# A nanobody against bacterial archease

Picture a histidine on a strand of bacterial archease, with a tyrosine, hydrophobic side chains and a run of acidic residues nearby. That was the surface facing our nanobody. Every structure and binding effect here was a computed estimate, and would take experiments to confirm.

The target sequence: MKNYELLDHTADIGIIVYGETKEKAFESAAEAMFDLMCPLEKIQEKECFDIEVDGEDLESLLVTWLNELLYVFEVQKLLFRRFDVTLIGHNQLISHCYGERFDPKKHEITREIKAVTYNLLKIEQREDKWMIQVVFDI

The starting nanobody: QVQLQESGGGLVQAGGSLRLSCAVSGILVRNNYVYWYRQAPGKQRELVAIITPSGRLFYADSAKGRFTISRDNTKNTVYLQMDNLKPEDTAVYYCNAHVGLNNYWGQGTQVTVSS

Predicted starting complex, target first:
């Protein structure tokens, strides 16, 4: 069902996600962020938008990337449902993001996410998986 | 129709070099992301290198410092220069182009590095 856990007791929304690689964990975080705004099953993959971001570390790459996705949704009216993070390097991330143009007759936005924050941010490698904890400002 | 054809593989001793080519038709390499992947027997296909439309270059950790991706826009060809080859580089090497919603692969070229 849902591939993320919600954090409790905040005015903002926090999530925890996992992935077998850091790329997969990043993909899971983006999927969770968009699912919180609009159920992913209602979003079709009709368009692909390519996103490259720069950052100083994994934390800044994640926050910058997720905020860029929100900006694209806000400006280009693209709702994303699937994310292919093809490379996370030391200072860079390349992704291909799939979705469709927002249609108010088809898509109901149940939450607005204003920004992705550094608050309570964790990116941890464990035995055979990665864990990401991230908080969204609503 | 988009087609990709790899060449330049073969048998080489450890420490040696090979240059792989990916000849592309149906799209312009200068306008598209082009990737090199490799797959060793019994392993999952893994990314090696990327060249972007803007000409930025990206490398997997296993390739950094030894491999160089480049392109020749007049020949519509992407290259992978592989130096200081090691037995663990033995794999089938594939080029790949991602165009809109479609994903195009070449047939692959075998690279075998002997110790």
């Amino acid at each position: 069902m849902k591939n993320y856990e919600l954090l409790d007791h905040t005015a903002d929304i926090g999530i925890i996600v996992y992935g077998e690689t850091k790329e997969k964990a990043f993909e899971s975080a983006a999927e969770a962020m968009f699912d919180l705004m609009c159920p992913l099953e209602k979003i079709q993959e009709k368009e692909c938008f390519d996103i490259e971001v720069d950052g100083e570390d994994l934390e800044s790459l994640l926050v910058t990337w997720l905020n860029e996705l929100l900006y694209v949704f806000e400006v280009q009216k693209l709702l994303f449902r699937r994310f292919d993070v093809t490379l996370i390097g030391h200072n860079q991330l390349i992704s291909h993001c799939y979705g469709e143009r927002f249609d108010p007759k088809k898509h109901e936005i149940t939450r607005e996410i204003k920004a992705v924050t550094y608050n309570l941010l964790k990116i941890e490698q464990r035995e055979d998986k990665w864990m990401i904890q991230v908080v969204f400002d609503i | 129709q988009v087609q990709l054809q790899e060449s330049g593989g073969g048998l080489v001793q450890a420490g040696g070099s090979l240059r792989l080519s990916c000849a592309v038709s149906g799209i312009l390499v200068r306008n598209n992301y082009v990737y090199w992947y490799r797959q060793a027997p019994g392993k999952q296909r893994e990314l090696v290198a990327i060249i972007t439309p803007s000409g930025r270059l990206f490398y997997a950790d296993s390739a950094k410092g030894r491999f160089t991706i480049s392109r020749d826009n007049t020949k519509n060809t992407v290259y992978l220069q592989m130096d200081n080859l090691k037995p663990e580089d033995t794999a089938v090497y594939y080029c790949n182009a991602h165009v809109g919603l479609n994903n195009y692969w070449g047939q692959g070229t075998q690279v075998t590095v002997s110790s």

Numbering runs sequentially along each chain, with no antibody scheme. That histidine was the target's H96. Each round mutated the parent, the best design up to that point.

## Round 1: Y35T+F58L

Y35T+F58L rendered the binder more potent in the prediction. Binder Y35, in CDR1, had rested on target T86 and hydrogen bonded to H96; threonine made no lasting contact. In CDR2, L58 kept the phenylalanine's contacts with target L87, Q92 and I94. Elsewhere, binder T52 gained target I94 and binder L101 gained C48, while binder I50 lost L87. We could not credit either mutation alone, and both entered the parent.

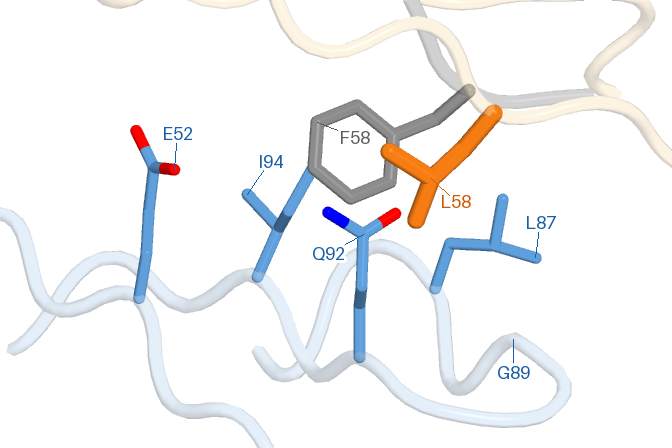
F58L beside target L87, Q92 and I94, with the old side chain gray, the new one orange and target residues blue. In every panel, a dashed line is a polar contact in that particular model; some don't hold up in repeat predictions, and the text doesn't count them.

## Round 2: Y33F+N102D

With Y33F+N102D introduced, predicted binding stayed about the same. Binder Y33, in CDR1, lay against target D50, E52, I94 and H96, and hydrogen bonded to E52. Phenylalanine kept the packing without that bond, while binder T52 picked up its own bond to E52, perhaps compensating. CDR3 position 102 had no steady contact either way. The parent stood.

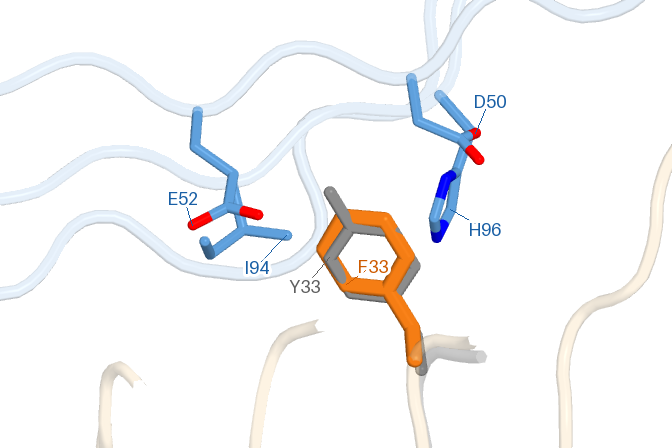
Y33F among target D50, E52, I94 and H96.

## Round 3: Y33R

Honestly, the Y33R mutant looked like a big step backward in the model. Arginine might seem suited to target D50 and E52, but the complex could no longer be placed reliably. Presumably a flexible, charged chain could not replace a ring lying against I94 and H96.

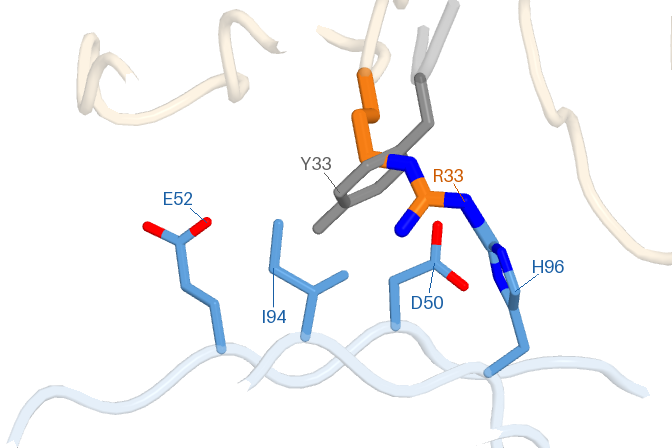
Y33R near target D50, E52, I94 and H96.

## Round 4: L28I

For L28I, the predicted outcome was a gain of affinity. Neither side chain at this CDR1 position held a steady contact, and binder T52 lost its packing against target I94, so the contacts did not explain the gain. I28 joined the parent.

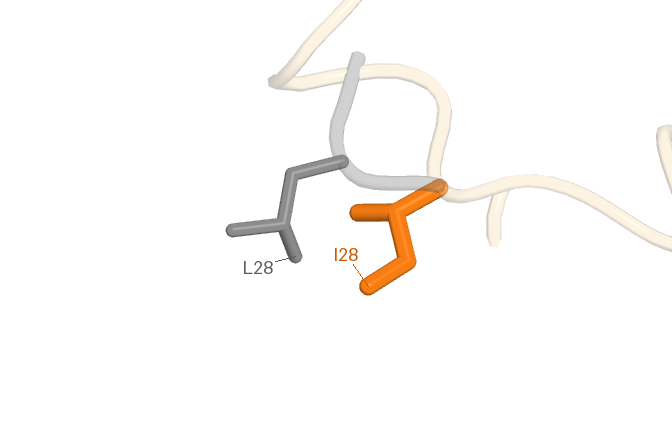
L28I, with no target residue near enough to draw.

## Round 5: H98M+L101W

Under H98M+L101W, computed affinity moved sharply downward. In CDR3, binder H98 had leaned on target H96, and L101 on target K46, E47, C48 and Y98. The variant had no dependable pose. Losing the histidine ring or adding tryptophan's bulk could have been responsible.

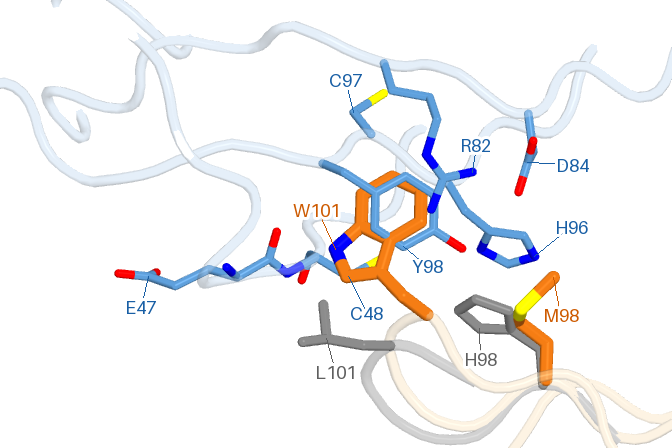
H98M+L101W laid onto the parent's pose, near target E47, C48, H96 and Y98.

## Round 6: R56Y

The modelled interface after R56Y was plausibly much less stable. Binder R56, in CDR2, had formed salt bridges with target E52 and D54. Tyrosine only grazed them, which suggested that this acidic pair called for a positive charge.

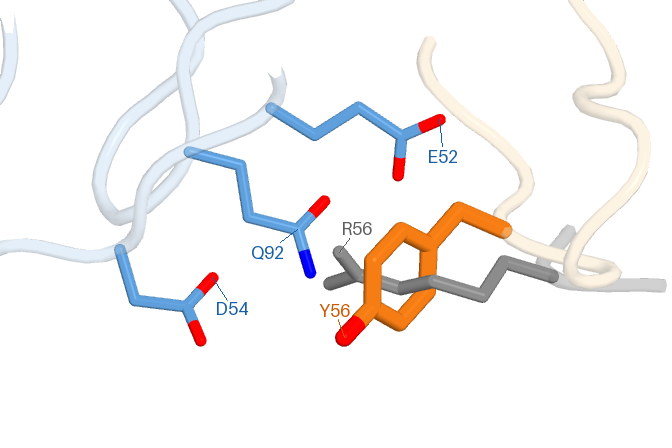
R56Y opposite target E52 and D54.

## Round 7: L58F+N103S

L58F+N103S left the binder far less potent, by prediction. Binder L58 had been nestled against target I88 and I94, while N103 in CDR3 merely brushed target D84 and Y98. The variant's placement was uncertain. Phenylalanine had made contacts here in the starting design, so we could not simply blame the ring.

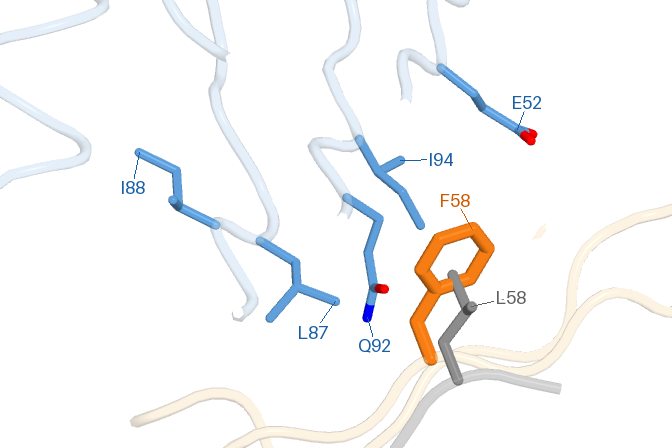
L58F beside target L87, I88 and I94.

## Round 8: L58N

When L58N was introduced, expected binding weakened greatly, and no credible pose emerged. Asparagine is close to leucine in size but polar, so it was probably a poor partner for the hydrocarbon of target I88 and I94.

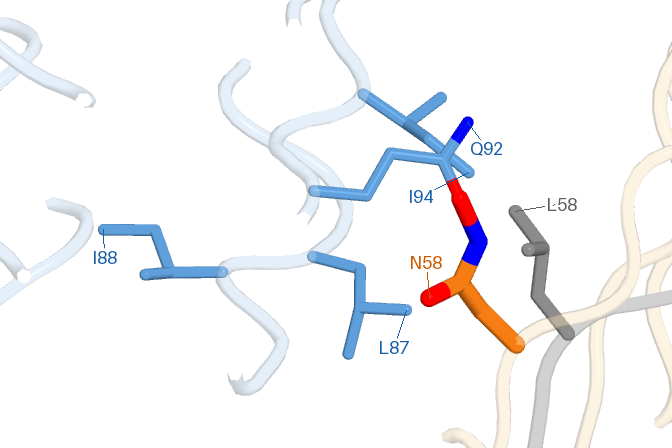
L58N beside target L87, I88 and I94.

## Round 9: Y33F+R56F

Frankly, Y33F+R56F looked like a major predicted setback, with no trustworthy pose. It removed both the binder's Y33 hydroxyl, bonded to target E52, and its R56 charge, paired with E52 and D54. That fitted a need for polar partners there, though the two losses could not be separated.

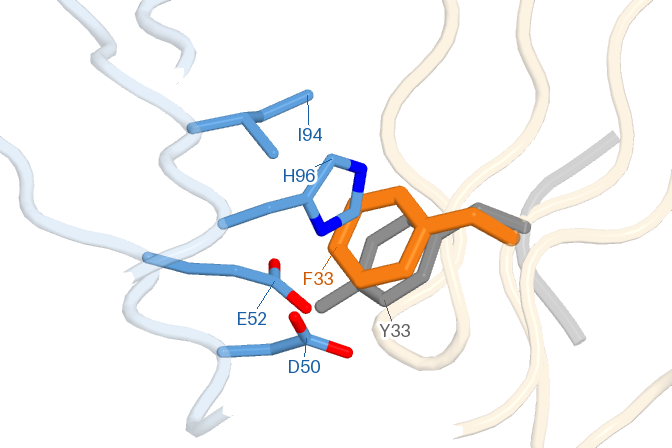
Y33F, from the double mutant, near target D50, E52, I94 and H96.

## Round 10: L101N

The prediction for L101N was a large loss of affinity. The binder's leucine had lain along target K46, E47, C48 and Y98; asparagine left the pose unresolved. Even charged residues offer hydrocarbon stems, and leucine likely covered these and the tyrosine ring better than a small amide could.

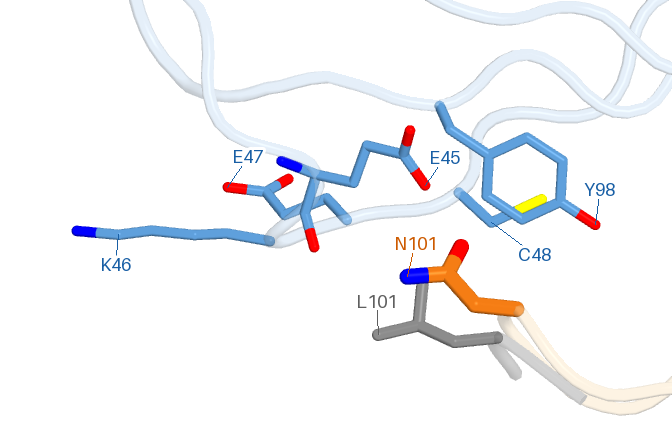
L101N laid onto the parent's pose, near target K46, E47, C48 and Y98.

## Round 11: Y33H

Under Y33H, predicted affinity fell steeply. Histidine kept the hydrogen bond to target E52 and still touched D50 and H96, but lost the packing against E52 and I94. Although binder T52 now reached I94, the bond and a smaller ring were apparently not enough.

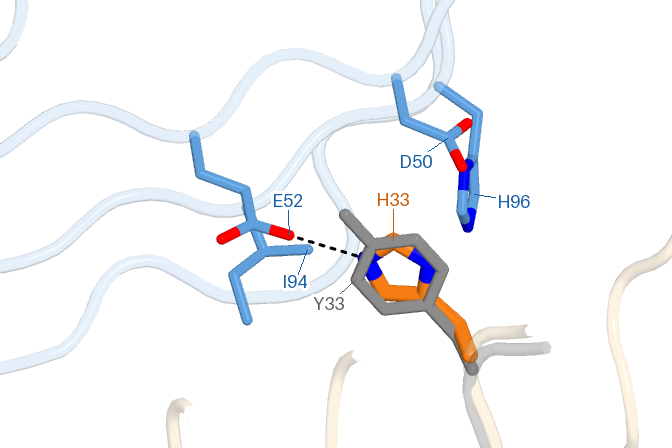
Y33H among target D50, E52, I94 and H96.

## Round 12: R56K

After R56K, the computed interface was plausibly as stable as before. Lysine kept the salt bridge to target D54 and gave up the one to E52. Set beside R56Y, this suggested that positive charge mattered more than arginine's particular shape. The parent kept R56.

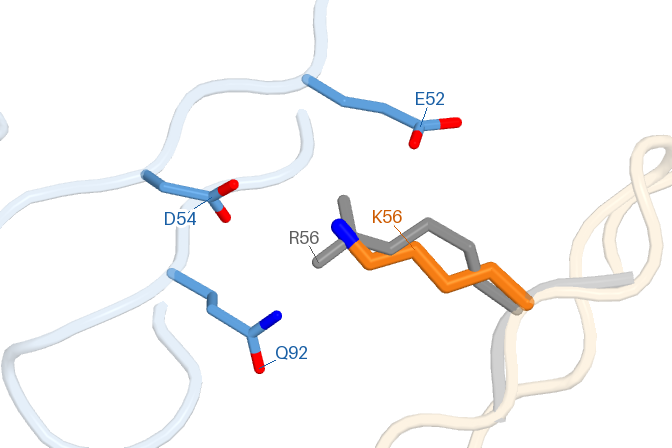
R56K opposite target E52 and D54.

## Round 13: T35Y

T35Y rendered the binder far more potent in the model. Where threonine had made no lasting contact, the restored tyrosine reached target T86 and hydrogen bonded to H96. Binder I50 also gained target I88, while L101 lost C48. Tyrosine's length and hydroxyl seemed well suited here, so round 1 had probably succeeded despite Y35T. Y35 went back into the parent.

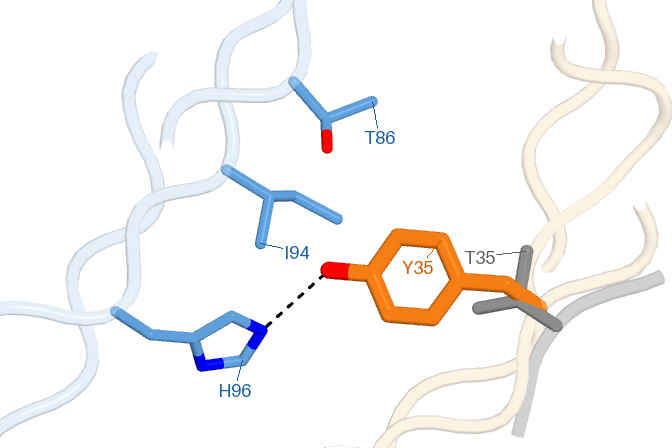
T35Y beside target T86, I94 and H96.

## Round 14: Y33M

With Y33M introduced, predicted binding became much weaker, and the model settled on no convincing pose. Methionine is hydrophobic, but offered neither a flat ring for target I94 and H96 nor a hydroxyl for E52.

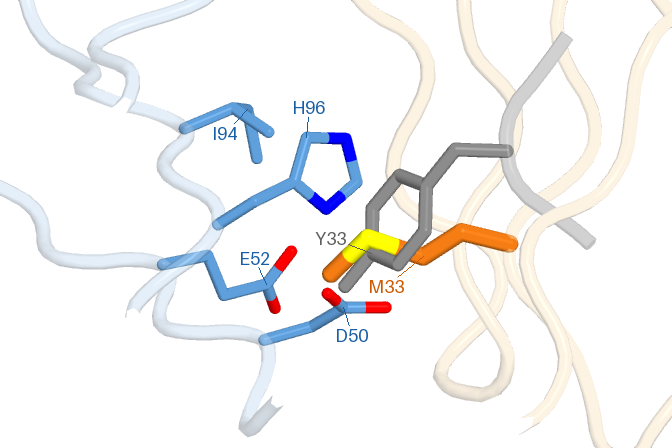
Y33M near target D50, E52, I94 and H96.

## Round 15: Y33F

Honestly, Y33F alone looked like a long step backward in the prediction. The ring kept its neighbors but lost the hydrogen bond to target E52, which binder S54 now bonded to. Binder I50 and L58 lost target I88, while binder L47 and I50 met L87. Round 2 had tolerated this mutation, but with N102D and another parent, so the hydroxyl's value may have depended on context.

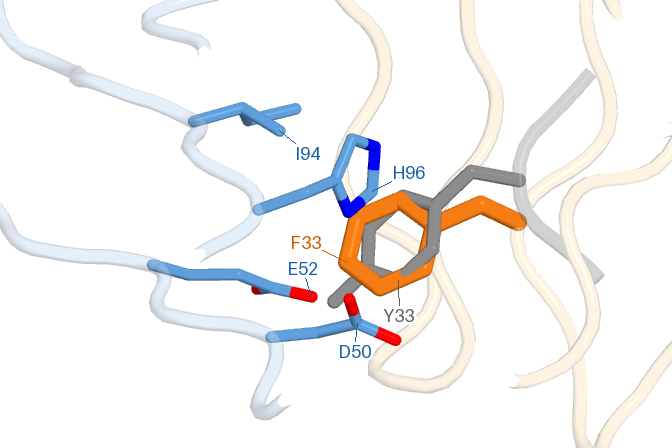
Y33F among target D50, E52, I94 and H96.

## Round 16: T52I

For T52I, the computed outcome was a heavy loss of affinity. Binder T52, in CDR2, only skimmed target E52 and I94, yet isoleucine left no reliable pose. Such light contacts explained little; a larger nonpolar group may have crowded the glutamate.

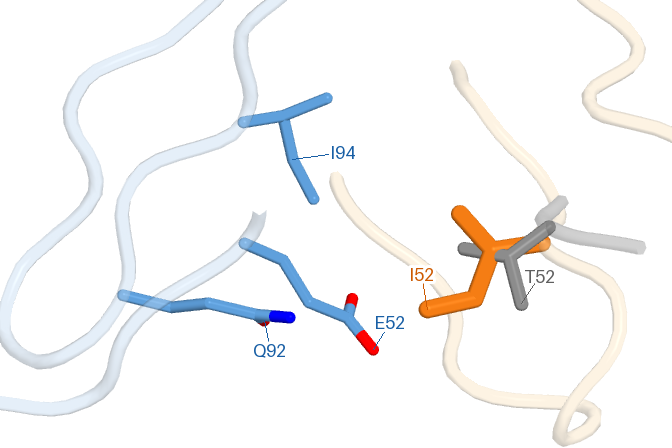
Binder T52I near target E52, Q92 and I94.

## Round 17: L101R

Under L101R, modelled affinity moved downward. Leucine had covered target E45, K46, E47 and Y98. Arginine still lay against K46 and E47 and hydrogen bonded to the backbone of E45 and K46, but lost the target's Y98. The new bonds apparently did not repay the lost hydrophobic packing.

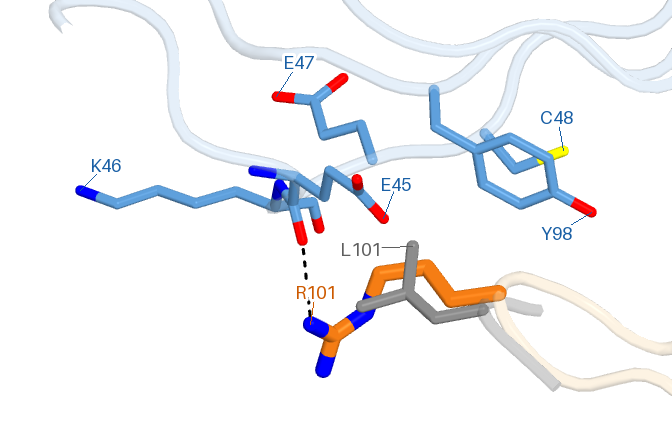
L101R beside target E45, K46, E47 and Y98.

## Round 18: Y33S

The predicted interface after Y33S was plausibly far less stable, with no well-defined pose. Serine kept a hydroxyl, but was probably too short to reach target E52 or cover D50, I94 and H96 as tyrosine had.

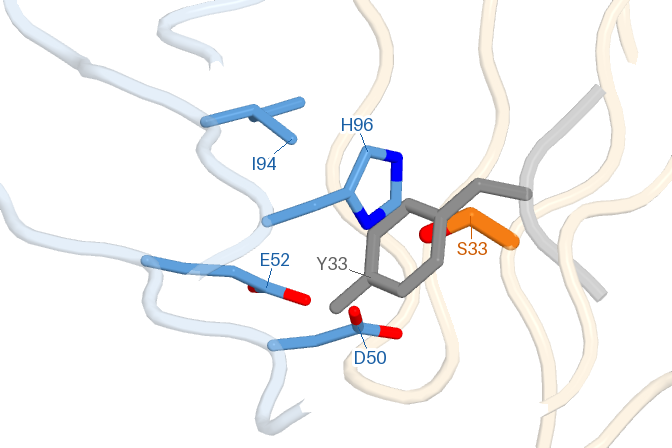
Y33S near target D50, E52, I94 and H96.

## What this target wants

The best design was the parent from round 13. It differed from the start by L28I+F58L, and had a confidently modelled interface and far better predicted binding.

The final sequence: QVQLQESGGGLVQAGGSLRLSCAVSGIIVRNNYVYWYRQAPGKQRELVAIITPSGRLLYADSAKGRFTISRDNTKNTVYLQMDNLKPEDTAVYYCNAHVGLNNYWGQGTQVTVSS

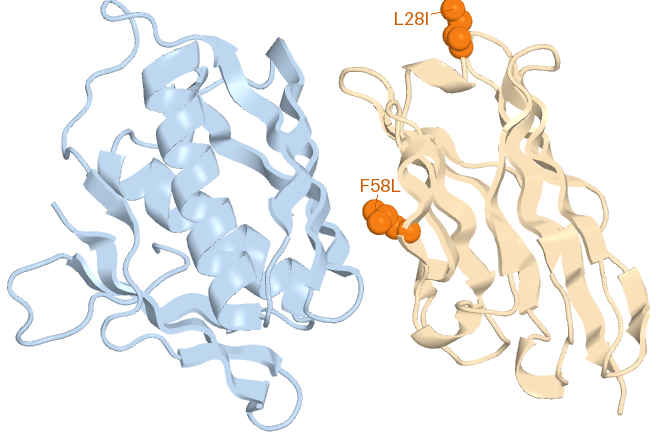
The final complex, target pale blue and binder pale orange, with the side chains that differ from the start as orange spheres.

The predictions favored two tyrosines in the binder's CDR1. Y33 covered target D50, E52, I94 and H96 while bonding to E52, and Y35 lay on T86 while bonding to H96. In CDR2, they favored a positive charge at 56, arginine or lysine, facing the acidic pair E52 and D54, and a hydrophobic residue at 58, where leucine joined binder I50 against target I88 and I94. In CDR3, they favored leucine at 101, against the target's E45 to E47 stretch and Y98. Binder H98 rested on target D84 and H96, but was never changed alone. I28 helped for reasons the contacts did not reveal.

The predictions argued against replacing either tyrosine, removing the charge at 56, putting asparagine at 58 or 101, arginine at 101, or isoleucine at binder position 52. Above all, they favored side chains that met the target's polar groups while keeping its nonpolar surface covered.